# Designing an antibody Fv against FliW

The target, flagellar assembly factor FliW from Campylobacterales: MKLKIVSPILGFESVKEVHFSPIDDFFSRIENEPISFTLIRPERLRQYAFEIPLFYKDLLQAQSDEDLEVYTIITVYKPIEKSTVNFAAPVLINPKKGLLAQVMLDDTKYPEYGIREPIENYLGKED

The starting antibody Fv: VH: QVQLQQSGGGLVQPGGSMKIFCAASGFNFRKAVMDWVRQSPEKGLEWVAEIFKLLGLVETYYAESVKGRFTITRDDSKSRMSLQMNSLRAEDTGIYYCSGLDDYPTYWGQGTTVTVSS VL: DIQLTQTPLSLPVSLGDQASISCRSSQSLVDYDGDTYLHWYLQKPGQSPKLLIYKNSERFSGVPDRFSGSGSGTDFTLKISSVEAEDLGVYFCSQFLKLLTFGGGTKLEIK

A model of the two together, with the target as the first chain:
Amino acid sequence: MKLKIVSPILGFESVKEVHFSPIDDFFSRIENEPISFTLIRPERLRQYAFEIPLFYKDLLQAQSDEDLEVYTIITVYKPIEKSTVNFAAPVLINPKKGLLAQVMLDDTKYPEYGIREPIENYLGKED
Amino acid sequence: QVQLQQSGGGLVQPGGSMKIFCAASGFNFRKAVMDWVRQSPEKGLEWVAEIFKLLGLVETYYAESVKGRFTITRDDSKSRMSLQMNSLRAEDTGIYYCSGLDDYPTYWGQGTTVTVSS
Amino acid sequence: DIQLTQTPLSLPVSLGDQASISCRSSQSLVDYDGDTYLHWYLQKPGQSPKLLIYKNSERFSGVPDRFSGSGSGTDFTLKISSVEAEDLGVYFCSQFLKLLTFGGGTKLEIK
């Protein structure tokens, strides 16, 4: 599925469009050279909620929050438990409109959402 | 005791296909990062492909020289990794090693020779 | 991709000599957690590579203490304090910070 980027992906501001491919209930991929990112639904790892700024809802042509799906970018490291998620800059998708935006969250409102959080921090305490 | 036991290989004509295998024991295969590495006199040690799980998702990566021709797969129930090699070329000739584990190749299989020749 | 350049290509020695092998990386191998993802392997004739040193300076289990690794983010050295016959073979450096890559190898051989 093609998505038009209406707020740039950080570091890839010249890329205006990506191909979105769901993998399973939690994982998806976005691709358009040089972009090749794995997306994870953040609820796979933690409780994750924020108020979507009106500016981004307008760009995404959302009538309500239910029009939007929330993803985060996961970056793979080795060992795999040190892979990181960017909870500070979620990727929002309006699948009905074919639109994507990366949203930069206000770090004073959401200090608990870091740019580079290892997934091992959210694995179960039953080790 | 960690063991990586390889099987398959042999002689194949250019354009042909072959599948090679790596059977693992003595470690948690489900959590391992597994690689194929090949060796030739011309190129030395050359990474070929990698497979691992990320939160249950199977991830695969390929060297540019084999992308679209080779397919790495895993069978966690058998603790076994496989490499399907299609459209083989003379430059794919070499000794193929499987390796694991987590954040560096700790253990290596014994090697499997693949010869692509007319 | 991260390129690794080994020197020398061949290192002739007498038994009991000290040996030193260099590996240079095209970019830093230090990760966000401070670990260094540079590893050393020995491949003896007719065998698969075997791990000697991981994460720059850590000896793998069963590796004699005459082997030591040192270096900084891009420049690394493997030292053998007193070469024995069982140490002869080809030494490879390798990184796994990004997709796995290897140095070209250094053959340790008798003068």

The site has a hydrophobic patch around Phe27, Leu45 and Ile74, beside a stretch from Val76 to Lys82 that mixes nonpolar and charged side chains. CDR-H2 covers the patch, while CDR-H3 and the light chain meet the neighbouring stretch.

Binder residues carry H: (heavy) or L: (light), and target residues have no prefix. Numbering is sequential along each chain. Every structure and binding outcome here is computed, and none is measured. Each step makes one change to the parent, the best design so far.

## CDR-H2 and the hydrophobic patch

Step 1. Binding after H:Leu57Val is predicted to be weaker. Leucine rests against Ile23 and Phe27, whereas the shorter valine reaches only Phe27. Nearby, H:Leu55 loses its backbone hydrogen bond to Arg44 and its contact with Leu45, suggesting that the change disturbs how the loop sits.

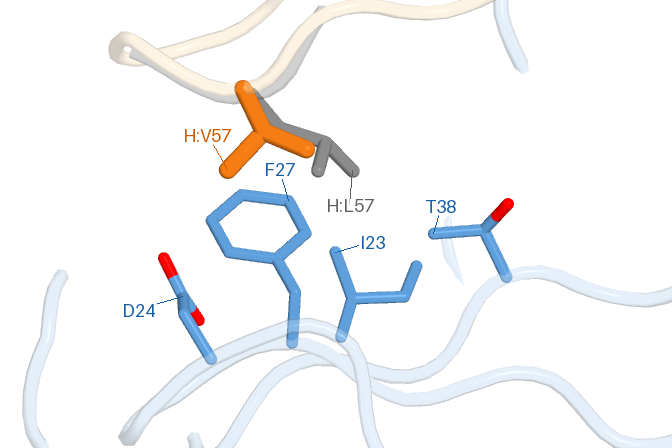
H:Leu57Val near Ile23 and Phe27, with the old side chain gray, the new one orange and target residues blue. Only one of the repeated predictions is pictured each time, with dashes for its possible hydrogen bonds; the text counts only contacts that most of the models share.

Step 2. Variant H:Leu55Trp behaves as a severely compromised binder in the prediction. Leucine nestles among Phe27, Leu45 and Ile119, but with tryptophan the Fv cannot be placed reliably. The large indole probably does not fit.

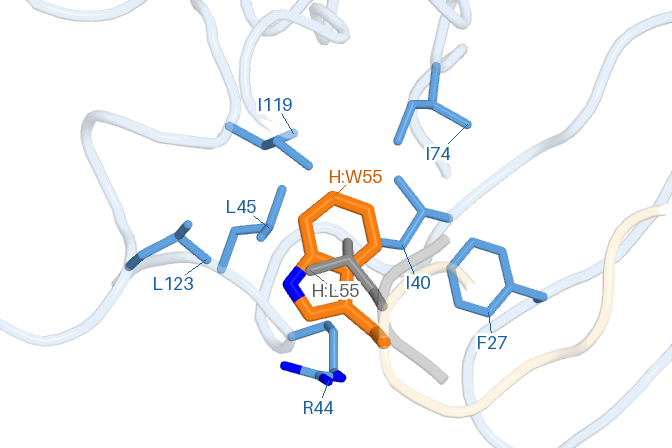
H:Leu55Trp laid onto the parent's pose, among Phe27, Arg44, Leu45 and Ile119.

Step 3. Put simply, H:Leu55Ile is expected to make this binder stick more tightly. Isoleucine keeps Phe27, Leu45 and Ile119, and lies against Arg44 in place of the backbone hydrogen bond. It has leucine's volume but branches closer to the backbone, a shape that may suit this hollow better. This design becomes the parent.

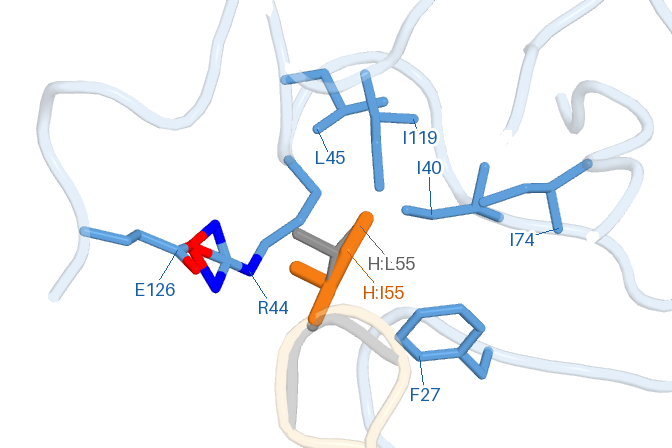
H:Leu55Ile with Phe27, Arg44, Leu45 and Ile119.

Step 4. What H:Lys53Ser produces is much weaker predicted binding. The lysine only grazes Ile80, yet the serine variant has no dependable pose. Target contacts do not explain this, though the lysine may help shape its loop.

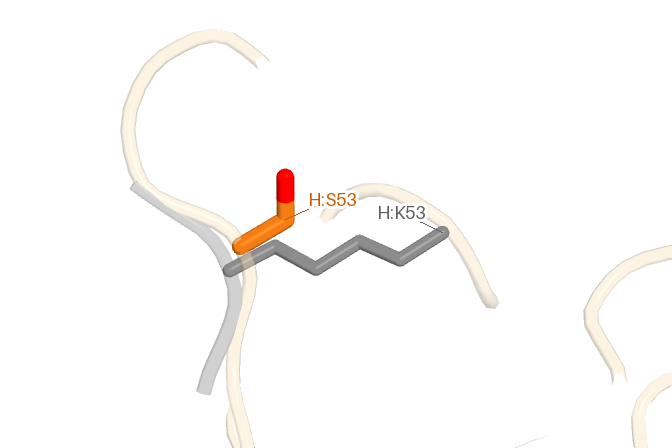
H:Lys53Ser, with no target residue close enough to be drawn.

## CDR-L1 and CDR-H3 along the Lys78 to Lys82 stretch

Step 5. Computed binding strength for L:Tyr32Ser is far lower than for the parent. Tyrosine lies against Tyr77, Lys82, Thr84, Arg116 and Pro118, and hydrogen-bonds to the Lys82 backbone. With serine, no credible arrangement emerges. Serine keeps a hydroxyl but presumably lacks the ring's reach and breadth.

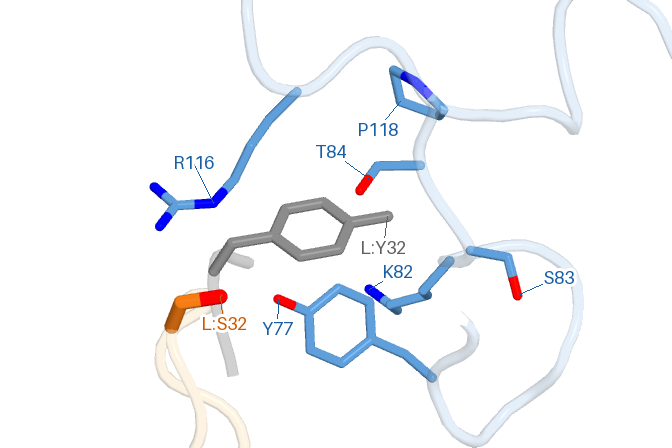
L:Tyr32Ser with Tyr77, Lys82, Thr84, Arg116 and Pro118.

Step 6. With H:Asp103Ile, the modelled binder grips the target much worse. Aspartate sits against Pro79, which isoleucine only brushes, and L:Tyr37 loses its hydrogen bond to the Lys78 backbone. A more hydrophobic side chain need not pack better, and this one offers no polar interaction in return.

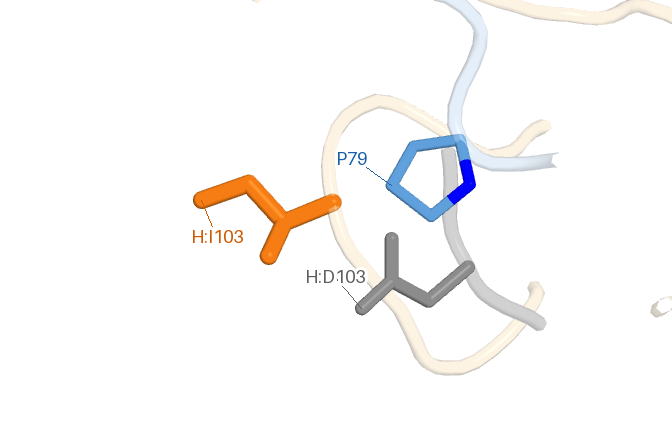
H:Asp103Ile near Pro79, with the parent laid onto the new pose.

Step 7. Binding after H:Asp103Gln is predicted to be stronger. Glutamine trades the Pro79 contact for a hydrogen bond to Glu81, plausibly because it is longer than aspartate and its neutral amide can donate to a carboxylate. H:Leu101 now meets Lys78 and Pro79, and H:Tyr104 also meets Pro79. The bond from L:Tyr37 to Lys78 disappears here too, so that loss alone cannot explain step 6. The glutamine is carried forward.

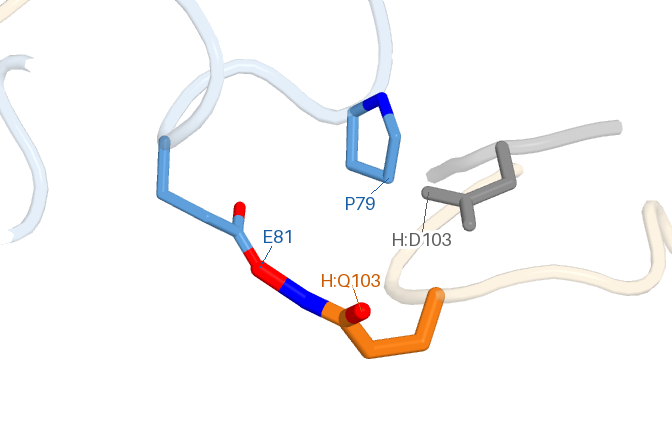
H:Asp103Gln with Pro79 and Glu81, the parent laid onto the new pose.

Step 8. Variant L:Tyr37Arg is modelled as a poorer binder. In the current parent, the tyrosine hydrogen-bonds to Lys82, while arginine makes only a glancing contact with Lys78. CDR-H3 also shifts: H:Asp102 and H:Gln103 settle on Pro79, and both the Glu81 bond and the H:Leu101 packing vanish. A positive charge is probably unwelcome beside these lysines.

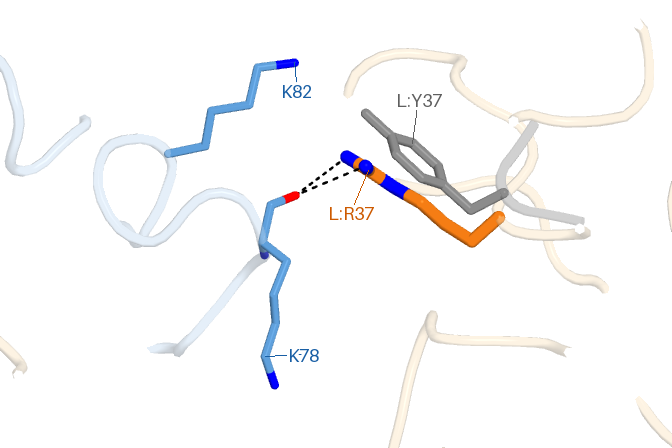
L:Tyr37Arg with Lys78 and Lys82, the parent laid onto the new pose.

## The aromatic contacts

Step 9. H:Phe52Tyr is expected to leave the binder sticking just as before. Either ring rests on Val76 and Ile80, and the added hydroxyl finds no evident partner. The parent keeps phenylalanine.

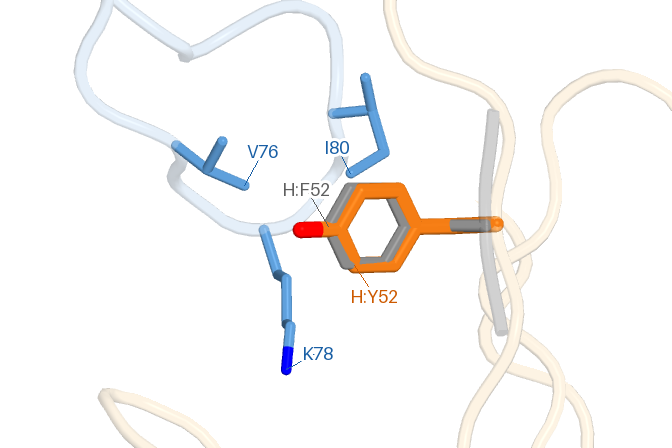
H:Phe52Tyr with Val76, Lys78 and Ile80.

Step 10. L:Tyr32Gln produces much weaker binding in the model. Glutamine skims Lys82, Thr84 and Arg116, losing Tyr77 and the bond to the Lys82 backbone. L:Tyr37 regains its bond to Lys78, but H:Leu101 disengages, H:Gln103 swaps Glu81 for Pro79, and H:Asp102 comes close to the like-charged Glu81. Taken with serine, this suggests that polarity cannot replace the ring.

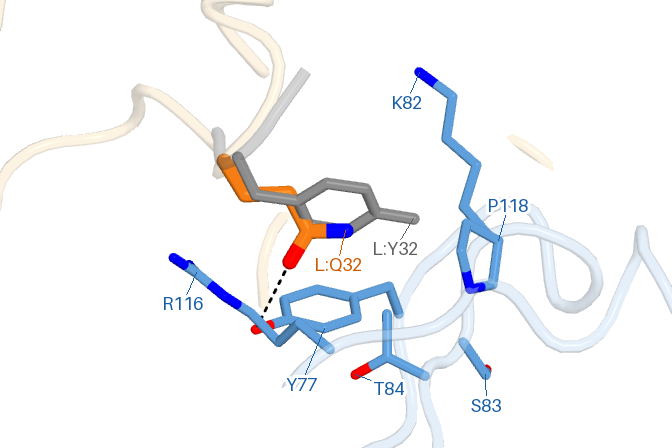
L:Tyr32Gln with Tyr77, Lys82, Thr84 and Arg116.

## The heavy-chain loops across the site

Step 11. Predicted binding strength for H:Leu57Val, now made on the current parent, is far lower than without it. This time valine keeps both Ile23 and Phe27. However, H:Ile55 leaves Arg44, H:Leu101 leaves Pro79, and H:Gln103 again swaps Glu81 for Pro79. A salt bridge gained between L:Asp35 and Lys82 does not compensate. Both valine variants disturb position 55, so leucine may matter for seating the loop as well as for its own contacts.

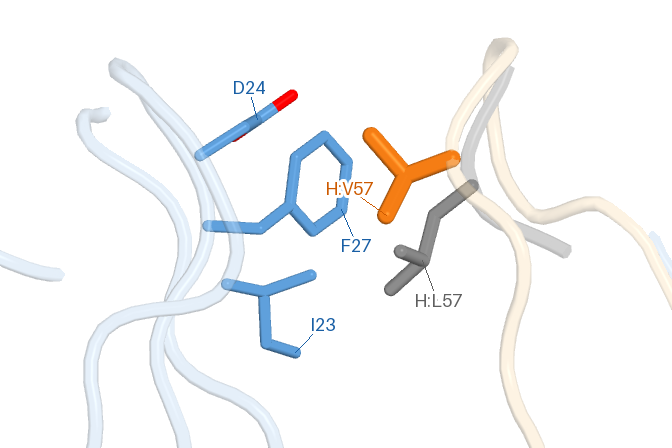
H:Leu57Val with Ile23, Asp24 and Phe27.

Step 12. With H:Gln103Asn, the binder is expected to grip far worse. Asparagine lies against Lys78 and Pro79 without bonding to Glu81, while H:Leu101 and H:Tyr104 lose their packing there. The amide is the same but one methylene shorter, so reach appears to matter.

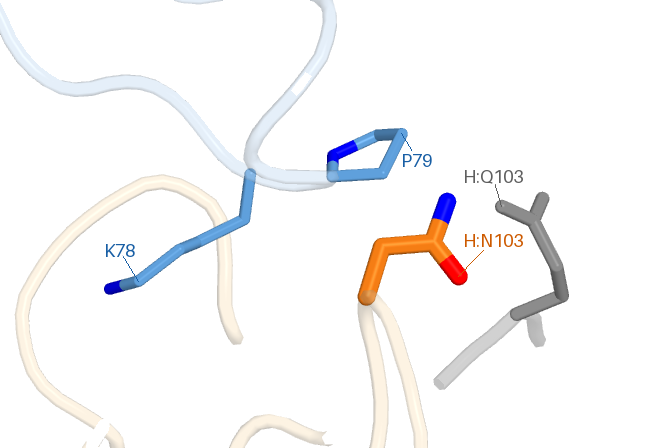
H:Gln103Asn with Lys78 and Pro79, the parent laid onto the new pose.

Step 13. Binding after H:Leu101Ile is computed to be weaker. Leucine touches Lys78 and Pro79, whereas isoleucine holds no consistent target contact, and H:Ile55 loses Leu45. The swap that helps at position 55 hurts here, probably because this position needs bulk farther from the backbone.

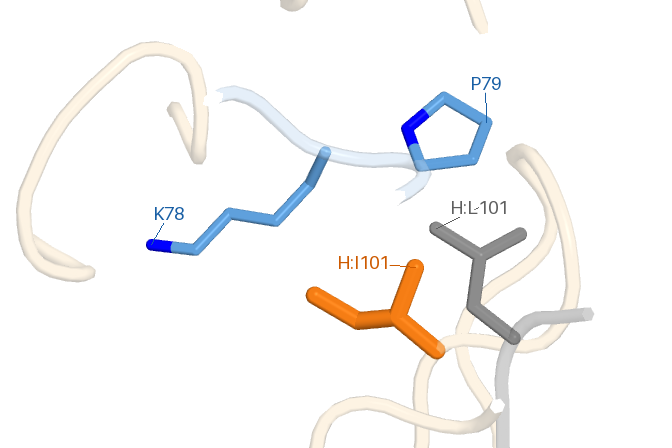
H:Leu101Ile with Lys78 and Pro79.

Step 14. Variant H:Asp102Arg behaves, in the prediction, as a far poorer binder. Aspartate lies at the fringe of Pro79 and Glu81. Arginine might seem a natural partner for Glu81, but the variant yields no trustworthy pose. These faint contacts do not explain the result, and the aspartate may instead support CDR-H3.

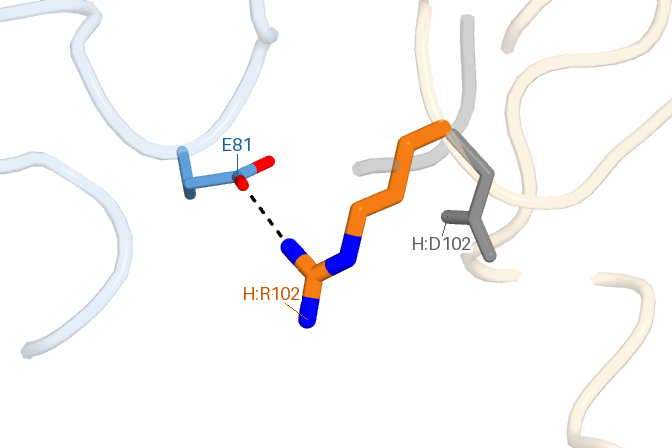
H:Asp102Arg near Glu81.

Step 15. H:Leu54Lys is predicted to make the binder stick much less tightly. Leucine sits among Phe27, Ile74 and Val76, and with lysine the model finds no convincing placement. Burying a charge against these nonpolar side chains is likely to be costly.

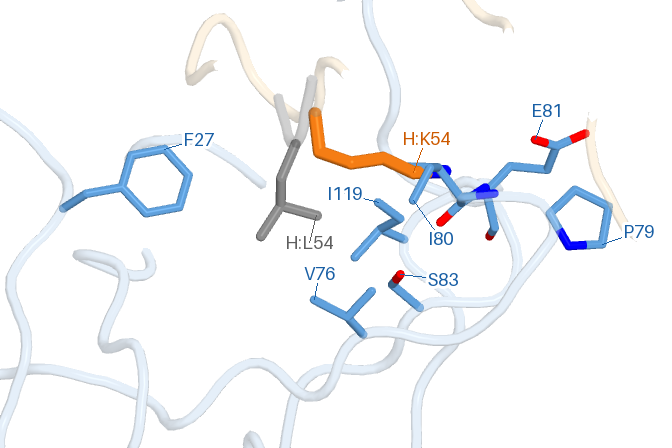
H:Leu54Lys laid onto the parent's pose, near Phe27, Val76 and Ile80.

## The complete interface

The best design carries H:Leu55Ile and H:Asp103Gln. Its interface is modelled with confidence, and it is predicted to bind far better than the starting Fv.

Its sequence: VH: QVQLQQSGGGLVQPGGSMKIFCAASGFNFRKAVMDWVRQSPEKGLEWVAEIFKLIGLVETYYAESVKGRFTITRDDSKSRMSLQMNSLRAEDTGIYYCSGLDQYPTYWGQGTTVTVSS VL: DIQLTQTPLSLPVSLGDQASISCRSSQSLVDYDGDTYLHWYLQKPGQSPKLLIYKNSERFSGVPDRFSGSGSGTDFTLKISSVEAEDLGVYFCSQFLKLLTFGGGTKLEIK

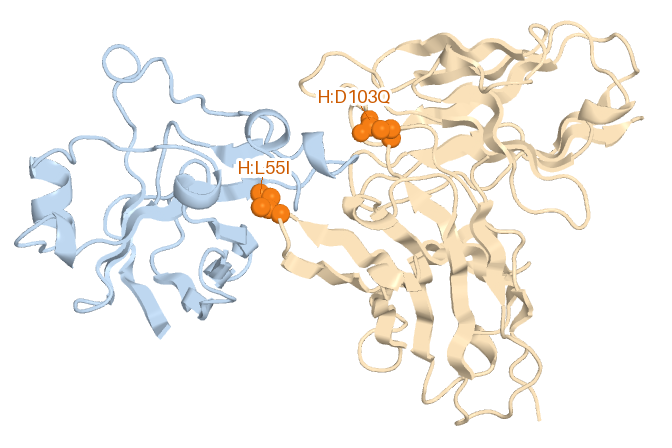
The whole final complex, with the target pale blue, the binder pale orange and side chains that differ from the start as orange spheres.

## What FliW asks of a binder

On the patch around Phe27, the predictions favor medium-sized aliphatic side chains: H:Leu54, H:Ile55 and H:Leu57. Over Val76 and Ile80, phenylalanine and tyrosine serve about equally at H:52.

Along the neighbouring stretch, they favor H:Leu101 against Lys78 and Pro79, and H:Gln103, a neutral donor long enough to reach Glu81. The light chain contributes the broad ring of L:Tyr32 and a hydrogen bond from L:Tyr37 to Lys82. Modelled salt bridges join H:Glu50 to Lys78, H:Glu59 to Arg29, and L:Asp31 and L:Asp33 to Lys82, although no step tests these binder positions.

The predictions argue against tryptophan at H:55, branching next to the backbone at H:57, H:101 or H:103, a shorter amide at H:103, losing the ring at L:32, and positive charge at H:54, H:102 or L:37. They also favor keeping H:Lys53 and H:Asp102, however little these touch the target.